The target was a bacterial ribosomal subunit interface protein, or possibly one domain of it. The site lay near its N-terminus, where a β-strand runs through a short loop into a helix.

Target sequence: MKIDITSRGFTPSSDLLELINSKLLKLDTFDKNISSIKVVLLKESRAEKVELIVQSKKNTYISKCYSSVFEKTMVKAIDNIKSQIQKGKSTY

The binder was a nanobody, starting from: QLQLVESGGGLVQAGGSMRLSCAASGSISGLLMGWHRQAPGKQRELVAAIMWELTYYDDSVKGRFTISRDNTKNTVYLQMNSLKVEDTAVYYCARLASPGYPESYWGQGTQVTVSS

The two are predicted to dock like this:
Amino acid sequence: MKIDITSRGFTPSSDLLELINSKLLKLDTFDKNISSIKVVLLKESRAEKVELIVQSKKNTYISKCYSSVFEKTMVKAIDNIKSQIQKGKSTY
Amino acid sequence: QLQLVESGGGLVQAGGSMRLSCAASGSISGLLMGWHRQAPGKQRELVAAIMWELTYYDDSVKGRFTISRDNTKNTVYLQMNSLKVEDTAVYYCARLASPGYPESYWGQGTQVTVSS
């Protein structure tokens, strides 16, 4: 599973890059069909936004979330992706 | 102490390619490694970073630069394609500070000059 991070208008800290890696590795454990994840980070004055584009074998899942800090936004975005994956499996 | 030595810099024409290497004195496995650059009169900026399967690229180089590593040689690479005059800078290899690894280590830098 490859992780590709892009930031818009700011340079992410090493702590943020490690946080993203650690959270997304747990998603790989959740679903082994994931081949790659693109992460787009956008920092605005009152919002830290994350776009996740998760590529699996036959599906692409997209989550766009924001909150006051990237750590919380990452949790929201990952939970949204997990929900999409689970909905797909239950739609047998 | 981790020591980092960059190589591969030099003069290249715009549109050309160049590969930088960073040899580490010890294991880089599991470490957050990066390339920074500093153009004259500007602050040092992060260009690319790698840790395990995670990669980061600054928007100005995405699609043109590729960071990679060879853990068996303790070496990090930066493949630079479609070079522009704006890419002219001293390029530094670094082990970036992170939780559990509070100190950053820097190489001495290698000059990359892109001529039009």
């Amino acid at each position: 599973m490859k992780i590709d991070i892009t930031s818009r208008g700011f340079t992410p800290s090493s702590d943020l890059l490690e946080l993203i890696n650690s959270k997304l590795l747990k998603l790989d454990t959740f679903d082994k069909n994931i081949s790659s994840i693109k992460v787009v980070l956008l920092k605005e004055s009152r919002a830290e936004k994350v776009e996740l584009i998760v590529q699996s074998k036959k599906n692409t899942y997209i989550s766009k979330c924001y909150s006051s800090v990237f750590e919380k936004t990452m949790v929201k975005a990952i939970d949204n992706i997990k929900s999409q994956i689970q909905k797909g499996k239950s739609t047998y | 102490q981790l020591q980092l030595v960059e190589s591969g810099g030099g003069l290249v024409q715009a549109g050309g390619s160049m590969r930088l290497s960073c040899a580490a004195s010890g294991s880089i496995s599991g470490l957050l490694m990066g390339w920074h650059r500093q153009a004259p009169g500007k602050q040092r900026e992060l260009v690319a970073a790698i840790m395990w399967e995670l990669t980061y690229y600054d928007d100005s180089v995405k699609g043109r630069f590729t960071i990679s590593r060879d853990n068996t040689k303790n070496t990090v690479y930066l493949q630079m394609n479609s070079l522009k005059v704006e890419d002219t800078a001293v390029y530094y290899c670094a082990r970036l500070a992170s939780p559990g690894y509070p100190e950053s280590y820097w190489g001495q830098g290698t000059q990359v000059t892109v001529s039009s």

Structures and outcomes alike were computed, with no assay behind any of them. Numbering is sequential along each chain rather than by an antibody scheme. All mutations were in the binder, and each design was made from the running best and compared with it. At first that was the starting nanobody, which could not be placed on the target with confidence.

## Design 1: Y56P

After Y56P in CDR2, the binder was predicted to bind more loosely. Proline removes both an aromatic ring and a backbone NH, but without a reliable pose for either version, neither loss could be tied to a contact.

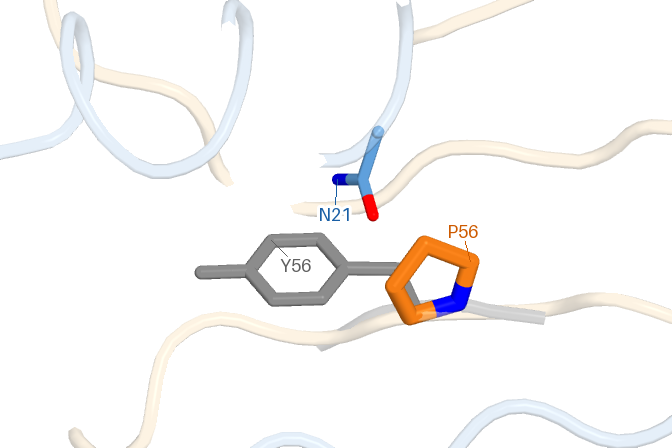
Y56P near target N21, with the old binder laid onto the new pose, the old side chain in gray, the new one in orange and the target in blue. Dashes in these pictures mark polar contacts in a single prediction; the description keeps to bonds found in a majority of the models.

## Design 2: Y56F, P99E

Y56F in CDR2 with P99E in CDR3 lowered the predicted affinity. One mutation removed a hydroxyl and the other added a negative charge. The pose stayed uncertain, and their effects could not be separated.

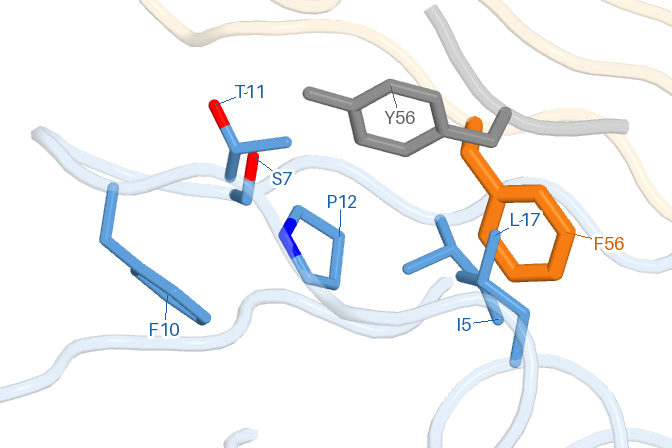
Y56F among target I5, S7, F10, T11, P12 and L17.

## Design 3: Y56S

For Y56S, computed binding was down. Serine keeps a hydroxyl but gives up the ring, which suggested that bulk or reach mattered here, although there was no dependable pose to confirm it.

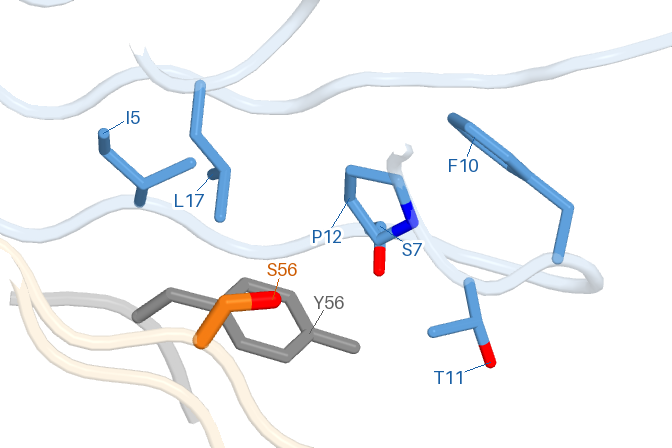
Y56S with target I5, S7, F10, T11, P12 and L17.

## Design 4: S98N, P99V

After S98N and P99V in CDR3, the nanobody was expected to bind more weakly. Replacing proline may have loosened the loop, but the complex was too poorly defined to offer an explanation.

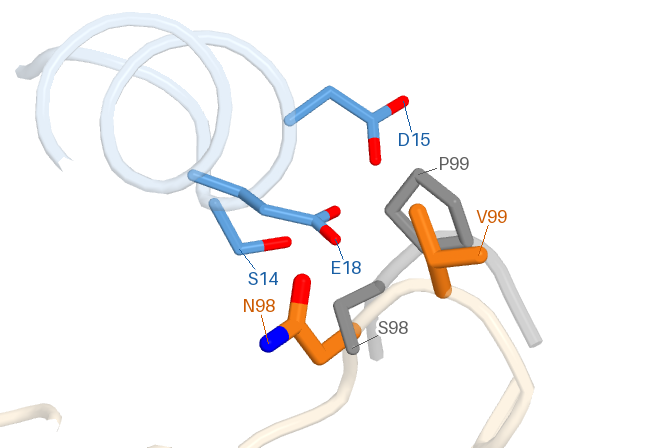
S98N and P99V beside target S14, D15 and E18.

## Design 5: Y57P

Y57P in CDR2 reduced the modelled affinity. Proline tends to disrupt β-strands, so the cost may have come from the binder's own backbone. Again, no contacts could be assigned.

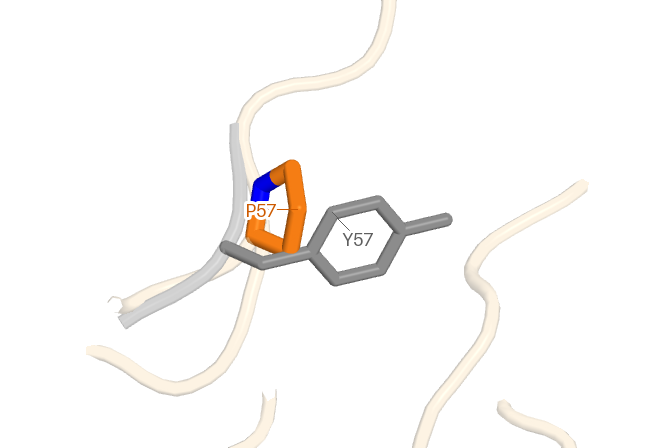
Y57P, with the old binder laid onto the new pose and no target residue close enough to draw.

## Design 6: L54Y

With L54Y in CDR2, predicted binding fell. A larger, more polar aromatic replaced leucine, but neither version settled into a pose that showed why this hurt. The starting nanobody remained the running best.

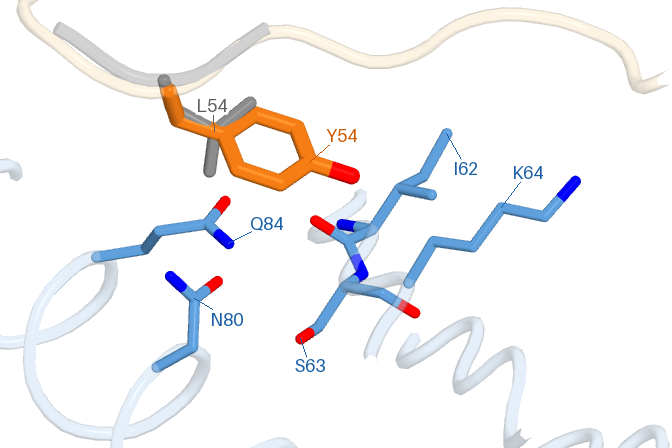
L54Y near target I62, S63, K64, N80 and Q84, with the old binder laid onto the new pose.

## Design 7: M51L

After M51L in CDR2, the binder was predicted to bind more tightly. It now had a well-defined pose, with L51 against N21 of the target helix. Leucine is shorter and less flexible than methionine and may have seated more readily there.

In this pose, binder L54 bridged target I3 and I5 on the strand and N21 on the helix. Binder Y56 lay against target I5, T6, S7, P12 and L17 and hydrogen-bonded to S7. M51L was carried forward.

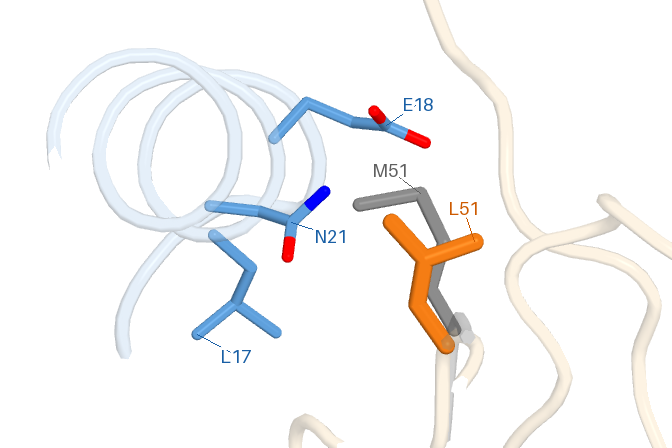
M51L beside target L17, E18 and N21.

## Design 8: L51I

L51I sharply lowered the predicted affinity. Where leucine had rested on target N21, its isomer left the binder without a reliable pose. Isoleucine branches closer to the backbone, and with methionine also inferior, shape seemed to matter beyond hydrophobicity alone.

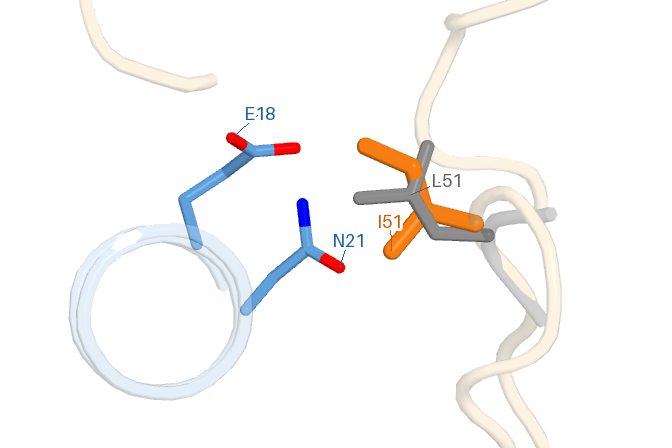
L51I beside target E18 and N21.

## Design 9: L32I, A49Y, L51K, L54W

For L32I in CDR1 with A49Y, L51K and L54W in CDR2, computed binding was far down. Binder L32 had contacted target S14, A49 had grazed target L17, and L51 and L54 had both met target N21, with L54 also reaching the strand. The variant could no longer be placed confidently. Two large rings and a charge may have crowded this surface, but no single mutation could be blamed.

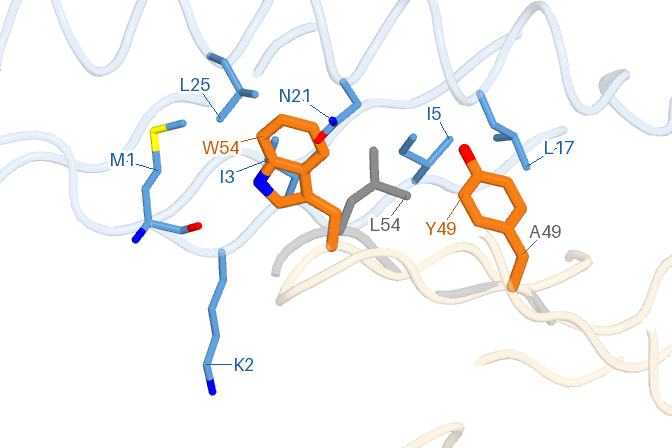
L54W and A49Y near target M1, K2, I3, I5, L17, N21 and L25, with the variant laid onto the earlier pose.

## Design 10: Y56L

After Y56L, the binder was expected to bind much more loosely. Tyrosine had spanned the target's strand, loop and helix while hydrogen-bonding to its S7, and with leucine the pose became uncertain. A hydrophobic side chain was apparently not enough, perhaps because this spot suited a broad ring bearing a polar group.

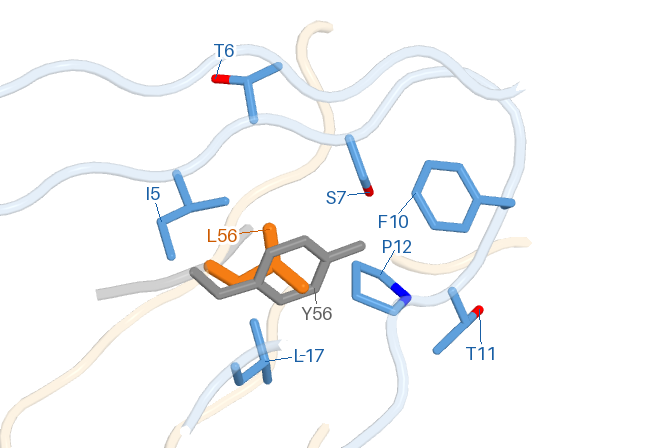
Y56L among target I5, T6, S7, F10, T11, P12 and L17.

## Design 11: L54R

L54R cut the modelled affinity severely, and the defined pose was lost. Leucine had covered target I3 and I5 alongside N21. A long, charged side chain would plausibly be costly to bury against those two isoleucines.

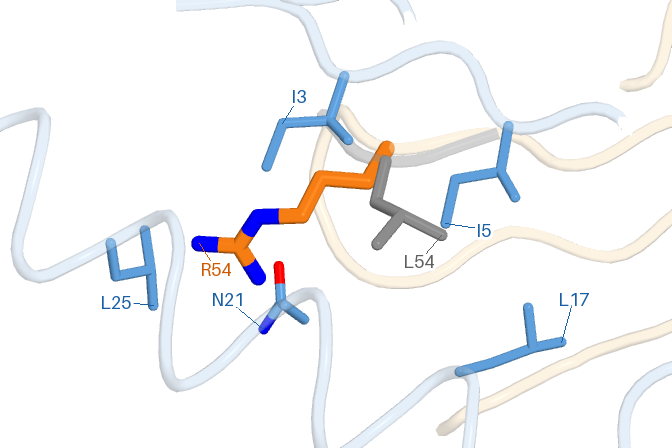
L54R near target I3, I5, L17, N21 and L25, with the variant laid onto the earlier pose.

## Design 12: P99R

For P99R in CDR3, predicted binding was up. Proline had simply rested against target E18, whereas R99 made a backbone-mediated hydrogen bond with it. Binder L51 also reached E18, while Y56 lost its packing against target T6 and S7, keeping the hydrogen bond, and binder D59 left T6.

A freer backbone could have helped, as could a positive charge near this acidic part of the helix. P99R joined M51L in the running best.

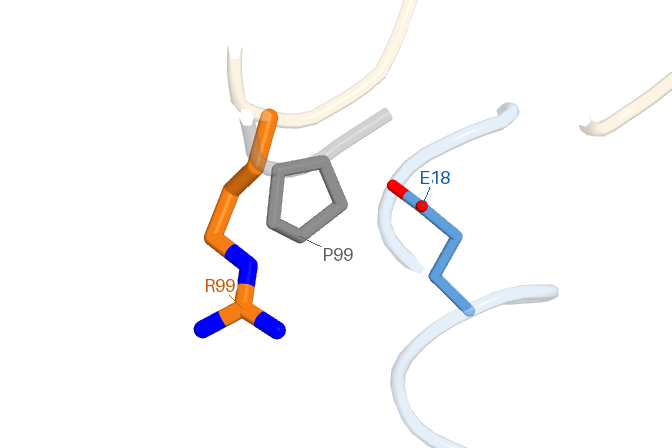
P99R beside target E18.

## Design 13: Y56L, A97P, Y101R, P102G

After Y56L in CDR2 with A97P, Y101R and P102G in CDR3, the binder was predicted to bind far more weakly, and no trustworthy pose remained. Binder Y56 had hydrogen-bonded to target S7, and A97 had made a backbone hydrogen bond with target S14, while positions 101 and 102 had no consistent partner. Y56L was the obvious suspect, given its effect alone, though the others may have contributed.

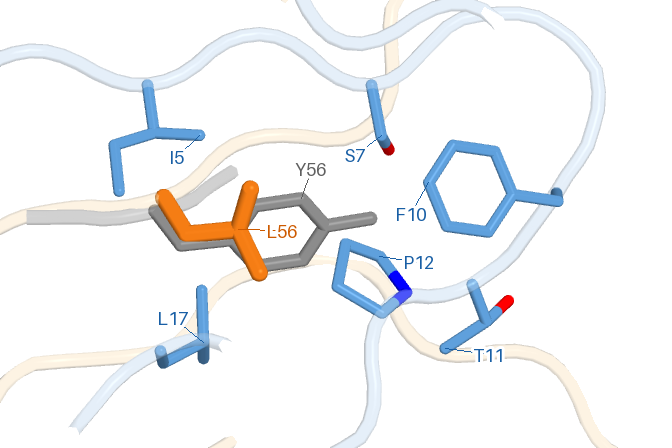
Y56L with target I5, S7, F10, T11, P12 and L17.

## Design 14: Y56W, S98T

Y56W with S98T raised the computed affinity. Tryptophan kept the contacts with target I5 and P12 and the hydrogen bond to S7, and traded L17 for T11. Like tyrosine, it offers a flat ring with a hydrogen-bond donor. Where binder S98 had only brushed target E18, threonine hydrogen-bonded to it and sat against both S14 and E18.

Binder L54 also gained target I20, and the backbone hydrogen bond of R99 moved from target E18 to D15. Either mutation could have supplied the gain, and both were kept.

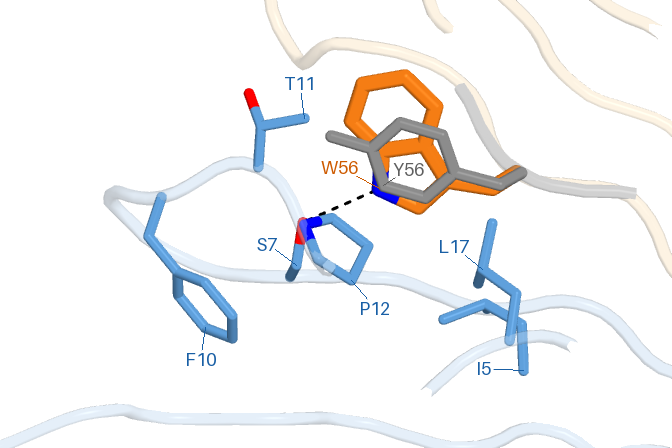
Y56W among target I5, S7, F10, T11, P12 and L17.

## Design 15: L54S

With L54S, predicted binding was down. Serine still touched target I3 and N21 and added a hydrogen bond to N21, but it lost I5 and I20. Neither that bond nor a new contact between binder W56 and target L17 seemed to repay the lost hydrophobic packing. Since tyrosine and arginine had also done worse, a medium-sized aliphatic side chain looked the best fit.

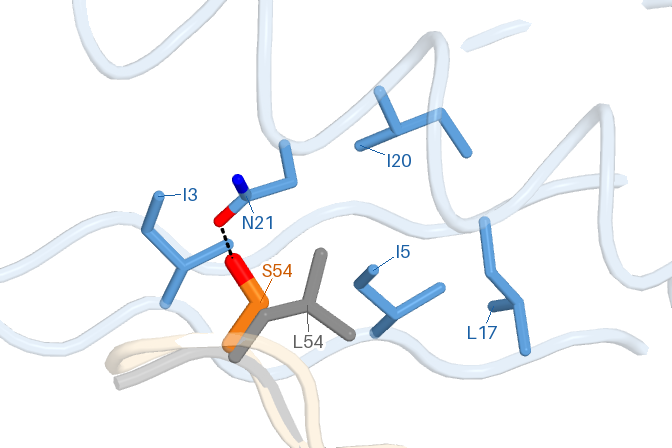
L54S beside target I3, I5, L17, I20 and N21.

## Design 16: W52N, W56Y, G100R, P102G

After W52N and W56Y in CDR2 with G100R and P102G in CDR3, the binder was expected to bind about as before. Positions 52 and 100 still only grazed target N21 and E18 respectively, and 102 had no stable contact. Y56 exchanged target T11 for L17 and lacked the S7 hydrogen bond, while binder R99 gained packing against target D15. Either these changes were small or they offset one another. None of the mutations was carried forward.

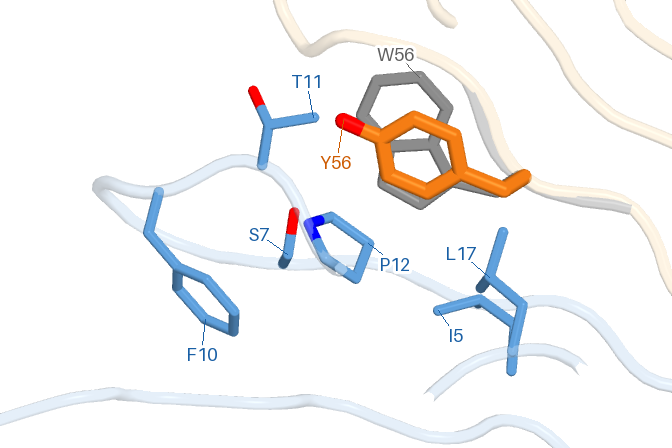
W56Y among target I5, S7, F10, T11, P12 and L17.

## Design 17: L31D, W52E, G100R, Y101R

L31D in CDR1, W52E in CDR2, and G100R and Y101R in CDR3 together increased the predicted affinity. The contacts did not explain it. Binder D31, E52 and R101 had no steady partner, R100 merely skimmed target E18 as glycine had, and L54 lost target I20. Longer-range attraction between the arginines and target D15 and E18 was one possibility, but no mutation was tested alone. All four entered the running best.

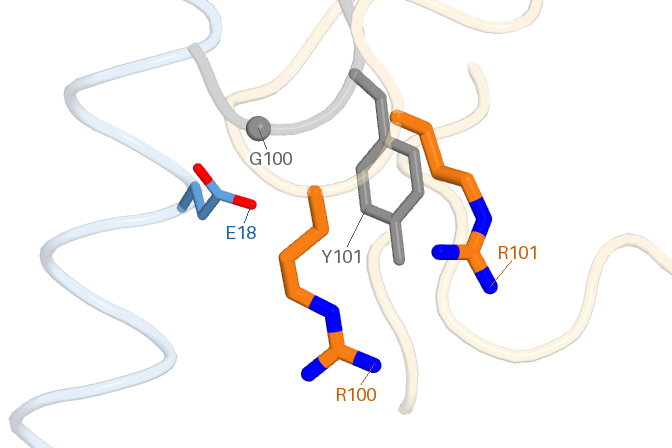
G100R and Y101R near target E18.

## Design 18: E53D, W56Y, A97P, R99G

For E53D and W56Y in CDR2 with A97P and R99G in CDR3, computed binding was down. The shorter D53 kept its backbone pairing with target I3 but lost M1, and Y56 again swapped target T11 for L17, this time keeping the S7 bond.

P97 and G99 turned glancing contacts into backbone hydrogen bonds with target S14 and E18 respectively. However, E18 lost its packing against binder L51 and its hydrogen bond from T98. These losses, along with the missing positive charge, may have outweighed the gains. The mutations were not kept.

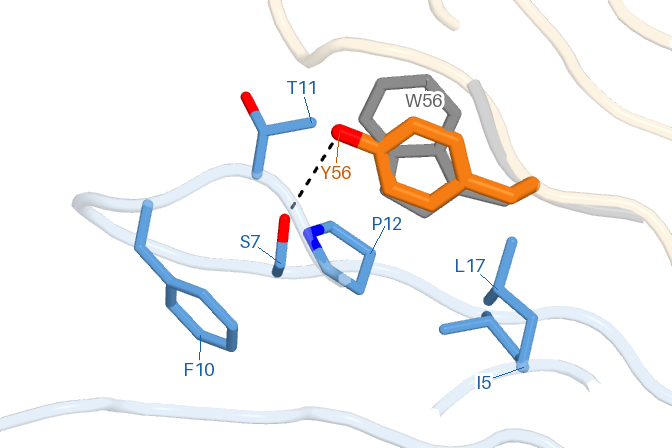
W56Y with target I5, S7, F10, T11, P12 and L17.

## The final design and what the target favored

Design 17 was the best overall, with a confidently modelled interface and far better predicted binding than the start. It carried L31D, M51L, W52E, Y56W, S98T, P99R, G100R and Y101R.

Final sequence: QLQLVESGGGLVQAGGSMRLSCAASGSISGDLMGWHRQAPGKQRELVAAILEELTWYDDSVKGRFTISRDNTKNTVYLQMNSLKVEDTAVYYCARLATRRRPESYWGQGTQVTVSS

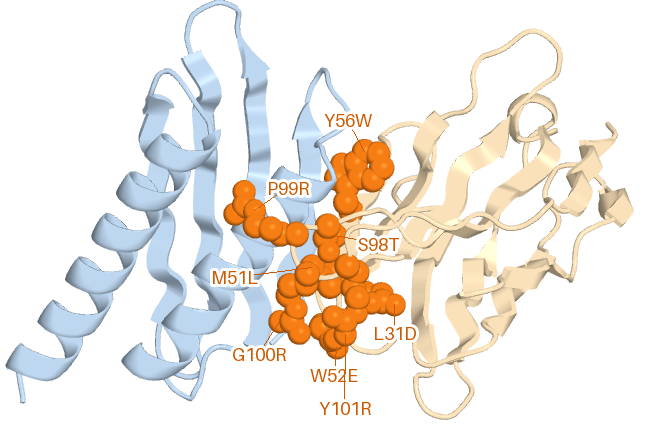
The whole final complex, with the target in pale blue, the binder in pale orange and the side chains that differ from the start as orange spheres.

The predictions favored a binder that paired CDR2 with the target's first strand while also covering the neighboring helix. Binder E53 and T55 made backbone-to-backbone hydrogen bonds with target I3, and T55 also with I5. Around them, binder L32 lay against target S14 and L17, framework L46 met target T11, and framework K62 formed a salt bridge with target D4 and a hydrogen bond with T6.

Among the side chains tried, the predictions preferred leucine at binder position 51, against target E18 and N21, and leucine at 54, across target I3, I5 and N21. Position 56 did best with a hydrogen-bonding aromatic, tryptophan or tyrosine. In CDR3, arginine was favored at 99, near the acidic stretch of the helix. Threonine at 98, which hydrogen-bonded to target E18, and the charges at 31, 52, 100 and 101 were supported only in combination.

The predictions argued against proline at 56 or 57, serine or leucine at 56, and a small polar, charged or aromatic residue at 54. At 51, even methionine and isoleucine were poor substitutes for leucine.